Interface mutations in a helical minibinder against an Actinomycetota carbonic anhydrase

The target is a carbonic anhydrase from Actinomycetota, or possibly one domain of it, with the sequence: MVAQEFVPSVDQLIERNKQFASETKNLELNAAPDMRLVVVACMDARMNIAEILGLETGDAHILRNAGGVVTDDVLRSICLSQRLLGTREIILLHHTDCGMQKVNETNFVNELRAEFGVEPNWAIEAFEDPYLDTQKSMQKVTENPFVDASNMCGFVYDVDSGLLHQVEEVI

The starting design is a 68-residue minibinder with the sequence: SRYTTAELEAIRAEYRPILRSLGEQIHEAKREAVEAGGITDELLRLIARFSEAFPILLGVHNELKRRQ

A model of the two together, with the target as the first chain:
Amino acid sequence: MVAQEFVPSVDQLIERNKQFASETKNLELNAAPDMRLVVVACMDARMNIAEILGLETGDAHILRNAGGVVTDDVLRSICLSQRLLGTREIILLHHTDCGMQKVNETNFVNELRAEFGVEPNWAIEAFEDPYLDTQKSMQKVTENPFVDASNMCGFVYDVDSGLLHQVEEVI
Amino acid sequence: SRYTTAELEAIRAEYRPILRSLGEQIHEAKREAVEAGGITDELLRLIARFSEAFPILLGVHNELKRRQ
């Protein structure tokens, strides 16, 4: 019931970064992803995308947001990734036990409106079923004229087992 | 449910090849739009047709899966 006192972590993160830098050897990485891959995933703290997919530093662009949903900014980022840095493959990655499955959009927006006197100009993008939302997300990418969707797959990561389950293509 | 399983299967059989063809045409039209130097009327028309039809197939596909 009583909230924990918050202690900022900036000094700790600075010190951790000094350790990281002291152990880092000469990094000769290209800005362009070696696997030509962009991953869109939920920002859930339980997910280390590189570890889940076995990626090395420099292999892929990794985009994170609440729910791993395809928003306008995700589409903008994919377009830039493809056109400027040569990616060709898209992975859409949802997961089980996602916080966005538990959000009542109407109540959430009403609480913001009550507190601030206005509502946000962006959609919450809550979903009930991560498999269904991944299918809808693949539609959104295909429908966007600026993005090449010819090499795209969707997955749901099971937070309990660690396994990826490929989302069934509708077409 | 408004539709029988057989009716849903018939809808899927009709719509799936149409959407598969539209998807292929969209991919080709995106490449042609790059060569033309801009988004073409053809690309927009194909996207509009896809956007109208896809939710129908999606709903049918997932309802048939639920009934399995």

The site comprises a target helix bearing L132, Q135, K136, Q139 and V141 to E143, the following loop from N144 to S150, and the C-terminal tail, which ends in V170 and I171. The binder meets it with two helices and the loop between them. All structures and binding changes described here come from computation, and none has been measured in the laboratory. Each variant is made from the best design so far, called the baseline, and is compared with it. Mutations always refer to the binder.

(1) K30S, in helix 1, gives a large predicted loss of binding. In the starting design, the lysine hydrogen-bonds to the backbone of target T142, N144 and V147 and rests against P145. Carbonyl groups exposed at the end of a helix are good partners for a positively charged amine, and serine is probably too short to reach them. The variant cannot be placed reliably on the target, and K30 is retained.

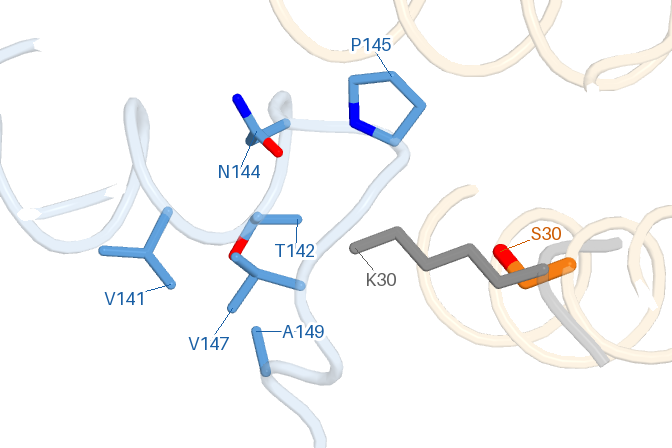
K30S overlaid on the baseline pose near target T142, N144, P145 and V147, with the old side chain in gray, the new one in orange and target residues in blue. The close-ups each come from a single predicted structure, whose polar contacts are dashed; a bond that most other predictions lack is treated as absent in the text.

(2) K30T/F54V, which alters both helices, is expected to be a much weaker binder. Threonine lacks the reach and charge of K30, while valine offers far less surface than the F54 ring, which lies against target Q139, V170 and I171. No dependable binding mode emerges, and the loss cannot be divided between the mutations. Neither is kept.

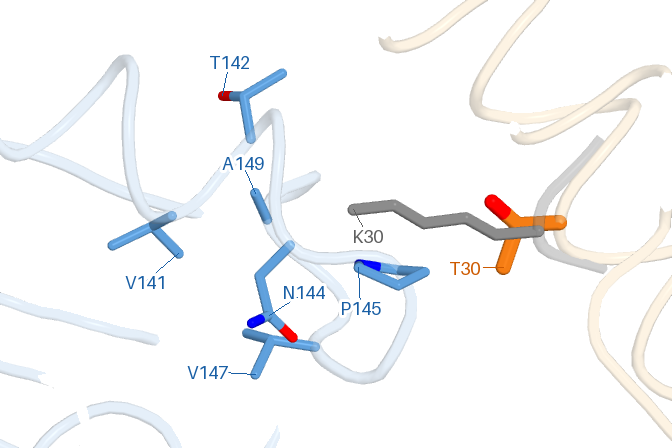
K30T superimposed on the baseline pose, with target T142, N144, P145 and V147.

(3) I47V, in helix 2, is predicted to be damaging. Isoleucine touches both E143 and P145 of the target, whereas valine, shorter by a methylene group, reaches only E143. The missing nonpolar contact with the proline ring is the likely cost, and the baseline is unchanged.

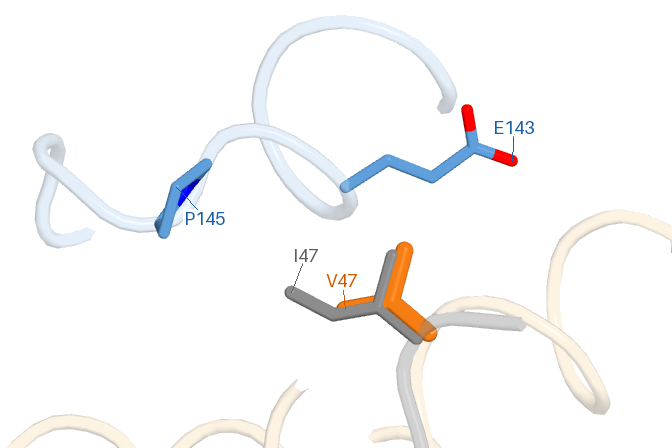
I47V beside target E143 and P145.

(4) L58R/N62Y, further along helix 2, brings a large predicted loss. In the baseline, L58 sits against target L132, Q135 and K136, and N62 hydrogen-bonds to Q135. Arginine would put a positive charge beside a leucine and a lysine, and tyrosine may be too bulky to replace the small amide. Either could be responsible, but the variant's placement is too uncertain to tell, and both are discarded.

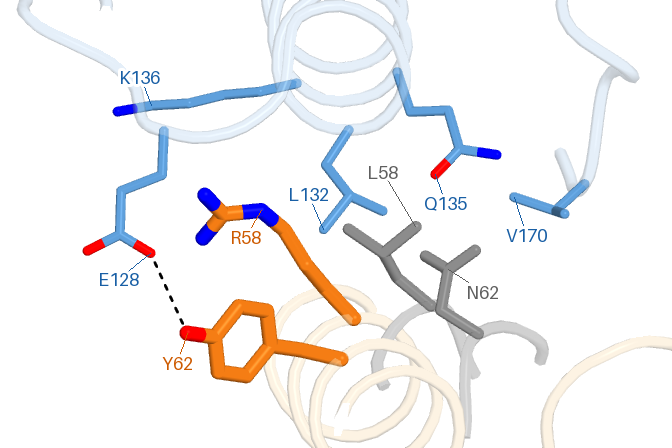
L58R/N62Y with target E128, L132, Q135, K136 and V170.

(5) I26F, in helix 1, is predicted to be severely damaging. The original isoleucine only grazes target T142, so lost contacts do not explain the result. A rigid aromatic ring might crowd the interface one turn from the binder's K30, although there is no trustworthy pose in which to check this. I26 stays.

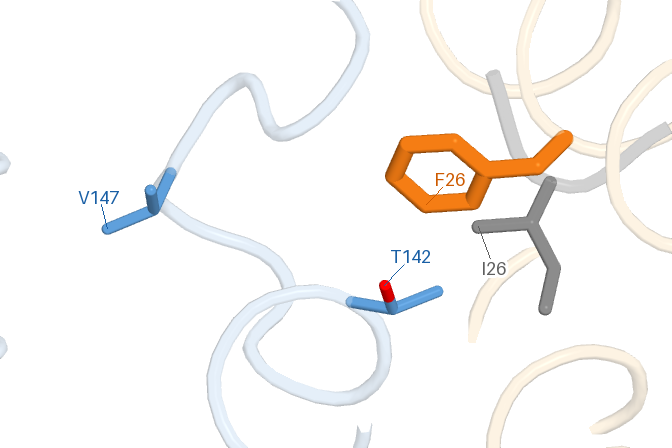
I26F laid over the baseline pose, next to target T142 and V147.

(6) With R16W/L57Y, one mutation in each helix, the design is expected to bind much more weakly. Both original residues hold the target's tail: R16 hydrogen-bonds to the V170 backbone and touches I171, while L57 lies against V170. The aromatic replacements may sacrifice that bond and leave the tail too little room. The modelled complex is unreliable, and the pair is dropped.

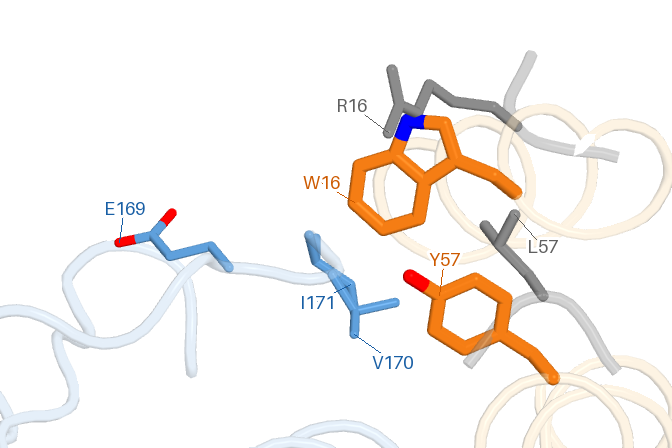
R16W/L57Y around target E169, V170 and I171.

(7) R20M, in helix 1, is predicted to be tolerated, with binding essentially unchanged. Methionine preserves the arginine's packing against target I171 but gives up the hydrogen bond to its backbone, and binder L19 also loses contact with I171. These two interactions therefore appear dispensable. With no clear advantage to the mutation, the baseline keeps R20.

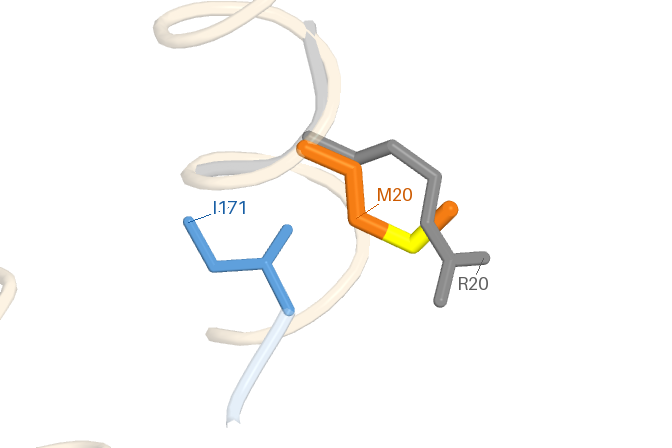
R20M next to target I171.

(8) R20N/L58E, spanning the two helices, results in a large predicted loss. The variant has no well-defined position on the target. Asparagine may be too short to reach target I171, and glutamate puts a charge where L58 meets L132, Q135 and K136. Both charged replacements of L58 fare badly, which suggests a need for nonpolar packing, though each comes with a second mutation. The baseline stands.

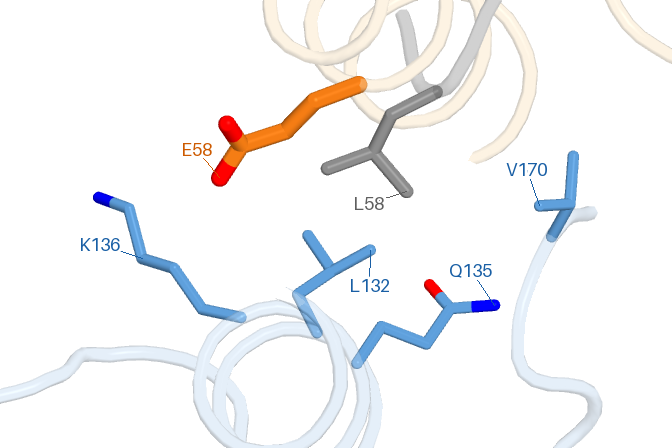
L58E among target L132, Q135, K136 and V170.

(9) R20V/S51K, again involving both helices, is expected to be a weaker binder. V20 still touches target I171 without the backbone hydrogen bond, much as methionine does. K51 leans against target E143 but loses the serine's hydrogen bond and, despite the opposite charges, forms no salt bridge. This makes position 51 the more plausible cause, without isolating it. Neither mutation is carried forward.

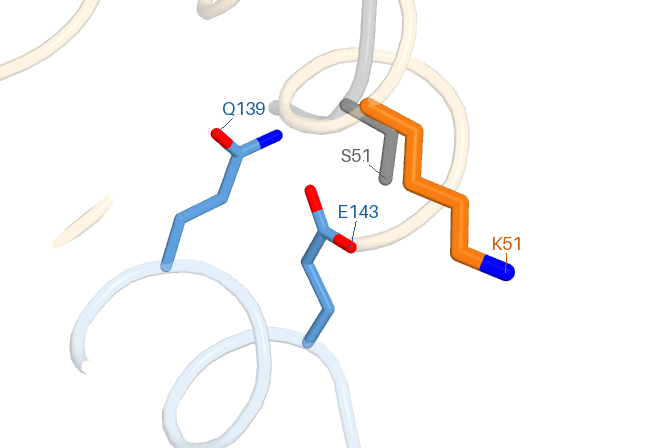
S51K with target Q139 and E143.

(10) I39V/L57V, in the connecting loop and helix 2, gives a predicted loss. V39 keeps target P145 but no longer reaches F146, and position 57 trades V170 for I171. Binder L19 and R20 also release I171, with R20 moving to V170. New contacts from binder I26 to T142 and from K30 to the V141 backbone apparently do not make up for the smaller hydrophobic side chains, and the variant is set aside.

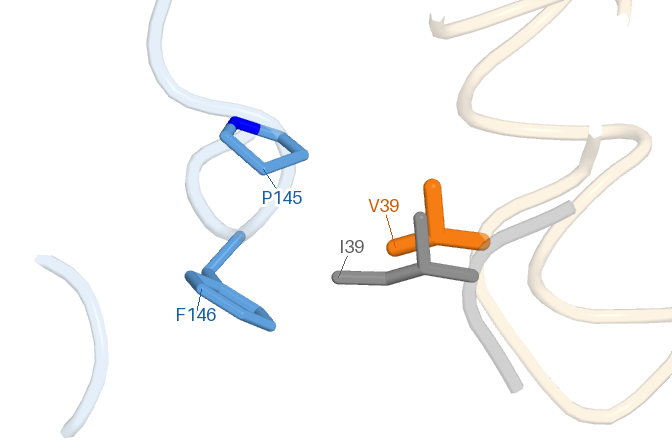
I39V beside target P145 and F146.

(11) F50H, in helix 2, is predicted to be advantageous. Phenylalanine contacts target T142, E143 and I171, whereas histidine concentrates on E143, both lying against it and hydrogen-bonding to it. A polar ring plausibly suits this carboxylate better than a nonpolar one. Binder I26 also settles against T142, and K30 adds a bond to the V141 backbone, while R16, L19 and R20 rearrange or shed contacts with the target's tail. The F50H design becomes the baseline.

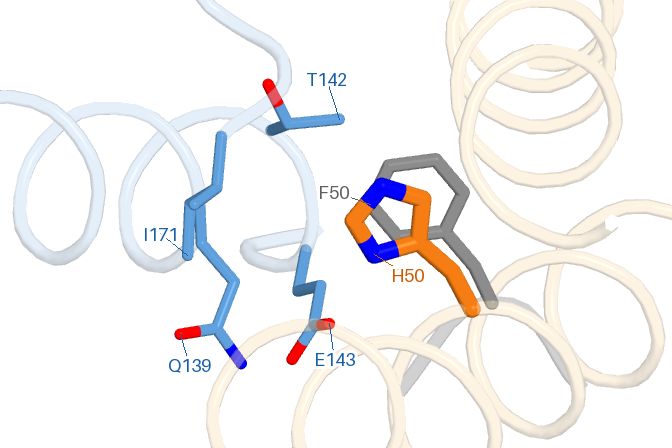
F50H with target Q139, T142, E143 and I171.

(12) L19A/I47L, in helices 1 and 2, leads to a predicted loss. Position 19 only brushes the target's tail before and after, and L47 touches target E143 and P145 just as isoleucine does, so the direct contacts offer little explanation. Elsewhere, binder R16 shifts its backbone bond from I171 to V170 and F54 loses K136, which may reflect a change in how the helices sit. Both mutations are left behind.

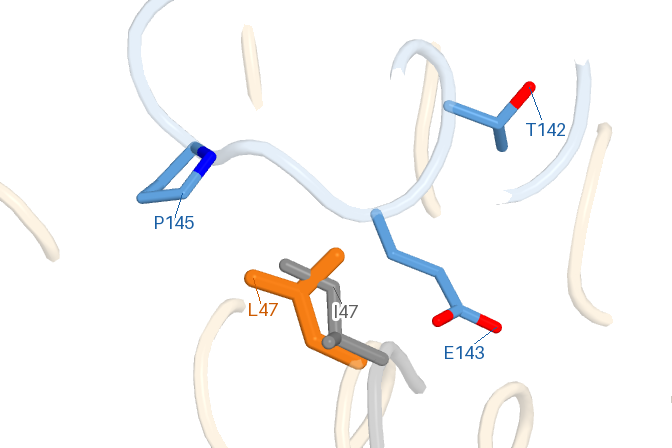
I47L near target T142, E143 and P145.

(13) H61Y, late in helix 2, is expected to make a weaker binder. Tyrosine touches target L132 and I171, as histidine does in the current baseline. However, binder F54 loses K136 and I171, and R16 exchanges its hydrogen bond to the I171 backbone for simple packing. In this background, the larger ring seems to be accommodated at the expense of other contacts. The baseline remains the F50H design.

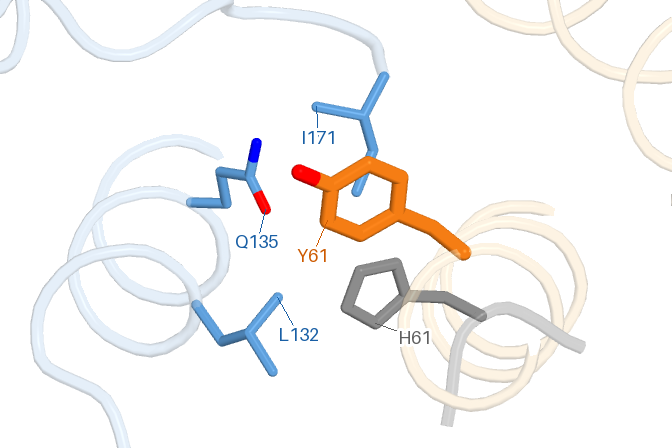
H61Y with target L132, Q135 and I171.

(14) L19M/K30I, both in helix 1, is predicted to be highly damaging. L19 is marginal to the interface, but K30 now bonds to the backbone of target V141, T142, N144 and V147, which an isoleucine side chain cannot do. As with the serine and threonine variants, no credible complex is obtained. Removal of the lysine is the likeliest cause, although L19M may contribute, and neither is retained.

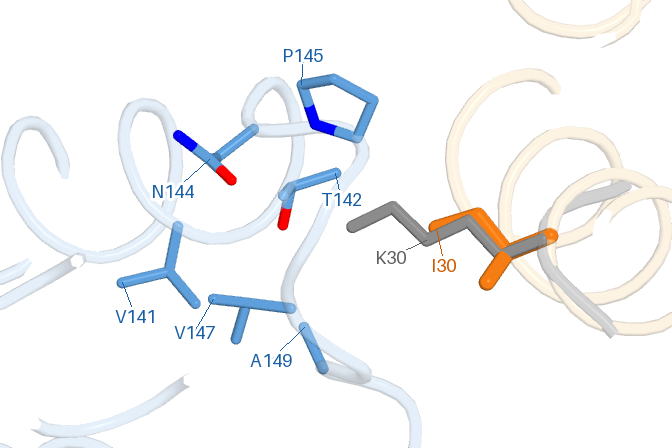
K30I placed on the baseline pose, with target V141, T142, N144 and V147.

(15) P55N/H61Y, both in helix 2, gives a large predicted gain. Neither proline nor asparagine at position 55 makes a lasting contact with the target. Y61 adds target V170 to L132 and I171, and binder F54 gains Q135, although I47 loses P145 and K65 loses a salt bridge to D129. Since H61Y alone is unfavorable on the same baseline, P55N makes the difference in this pair. Proline lacks a backbone amide hydrogen and tends to distort helices, so replacing it may let helix 2 seat both rings better. Whether P55N needs the tyrosine is untested. Both mutations join F50H in the baseline.

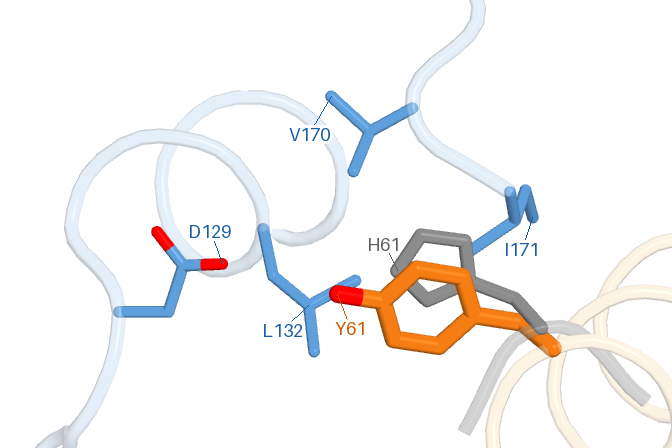
H61Y with target D129, L132, V170 and I171.

(16) F54Q, in the middle of helix 2, produces a large predicted loss. The baseline phenylalanine spans Q135, K136 and Q139 on the target helix and I171 on the tail. Glutamine engages only Q139, and its new hydrogen bond to that residue appears to be a poor exchange for such broad packing. F54 is kept.

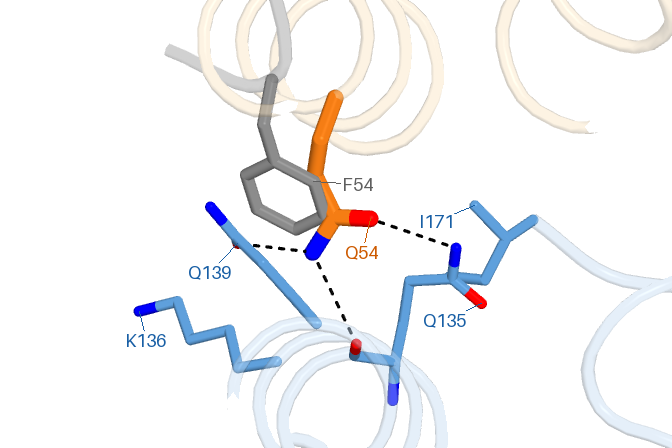
F54Q among target Q135, K136, Q139 and I171.

(17) F54M is expected to be a far weaker binder. Methionine retains target Q135 and Q139 but misses K136 and I171, while binder I39 loses F146 and L58 moves from L132 to Q135. Added contacts from binder Y61 and K65 to target D129 do not compensate. Hydrophobicity alone thus seems insufficient here, and the broad, flat shape of the ring probably matters. The baseline is unchanged.

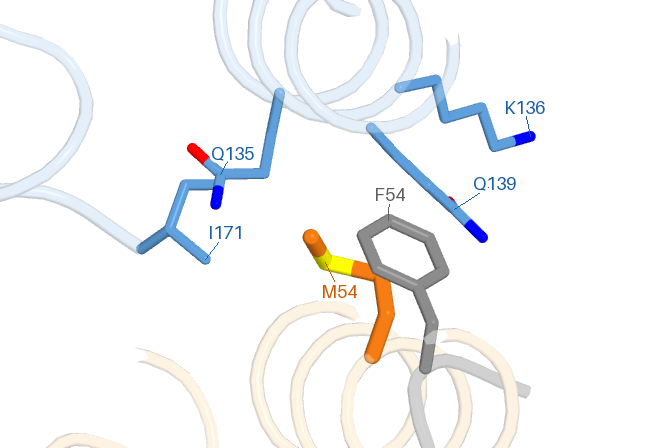
F54M among target Q135, K136, Q139 and I171.

The best design overall is F50H/P55N/H61Y. It is predicted to be a much stronger binder than the starting design, and its interface is modelled with confidence. Its sequence is: SRYTTAELEAIRAEYRPILRSLGEQIHEAKREAVEAGGITDELLRLIARHSEAFNILLGVYNELKRRQ

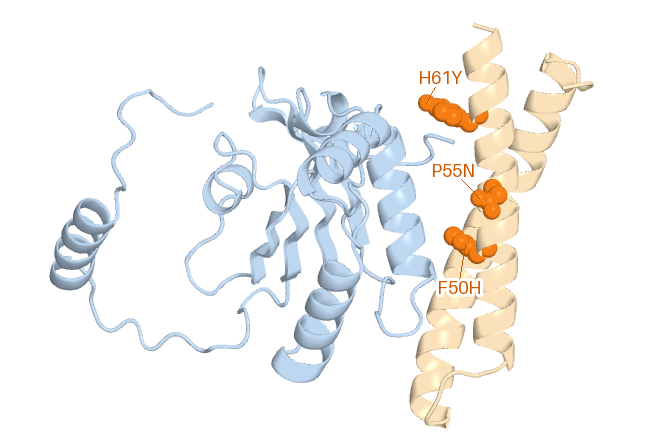
The final complex, with the target in pale blue, the binder in pale orange and the side chains of F50H/P55N/H61Y as orange spheres.

Against this target, the predictions favor a binder anchored by a lysine at position 30 and a phenylalanine at position 54. The lysine supplies a long, charged hydrogen-bond donor to the backbone where the target helix gives way to the loop, and the phenylalanine bridges that helix and the terminal I171. Between these anchors, target E143 is best matched by compact polar residues, with histidine preferred to phenylalanine at binder position 50 and, less certainly, serine to lysine at 51. Helix 2 fares better with asparagine than proline at 55 when tyrosine occupies 61, and that tyrosine is favored only in this combination.

Around this core, the predictions support the original aliphatic residues: I39 against target P145 and F146, I47 against E143, L57 against the tail, and L58 against L132 and K136. Of these, only position 47 is tested alone. Binder R16 hydrogen-bonds to the tail's backbone and may be worth preserving, whereas position 20 accepts methionine. The changes to avoid are replacing K30 or F54, introducing a bulky ring at 26, shortening I47 and, on the evidence of paired mutations, placing a charge at 58.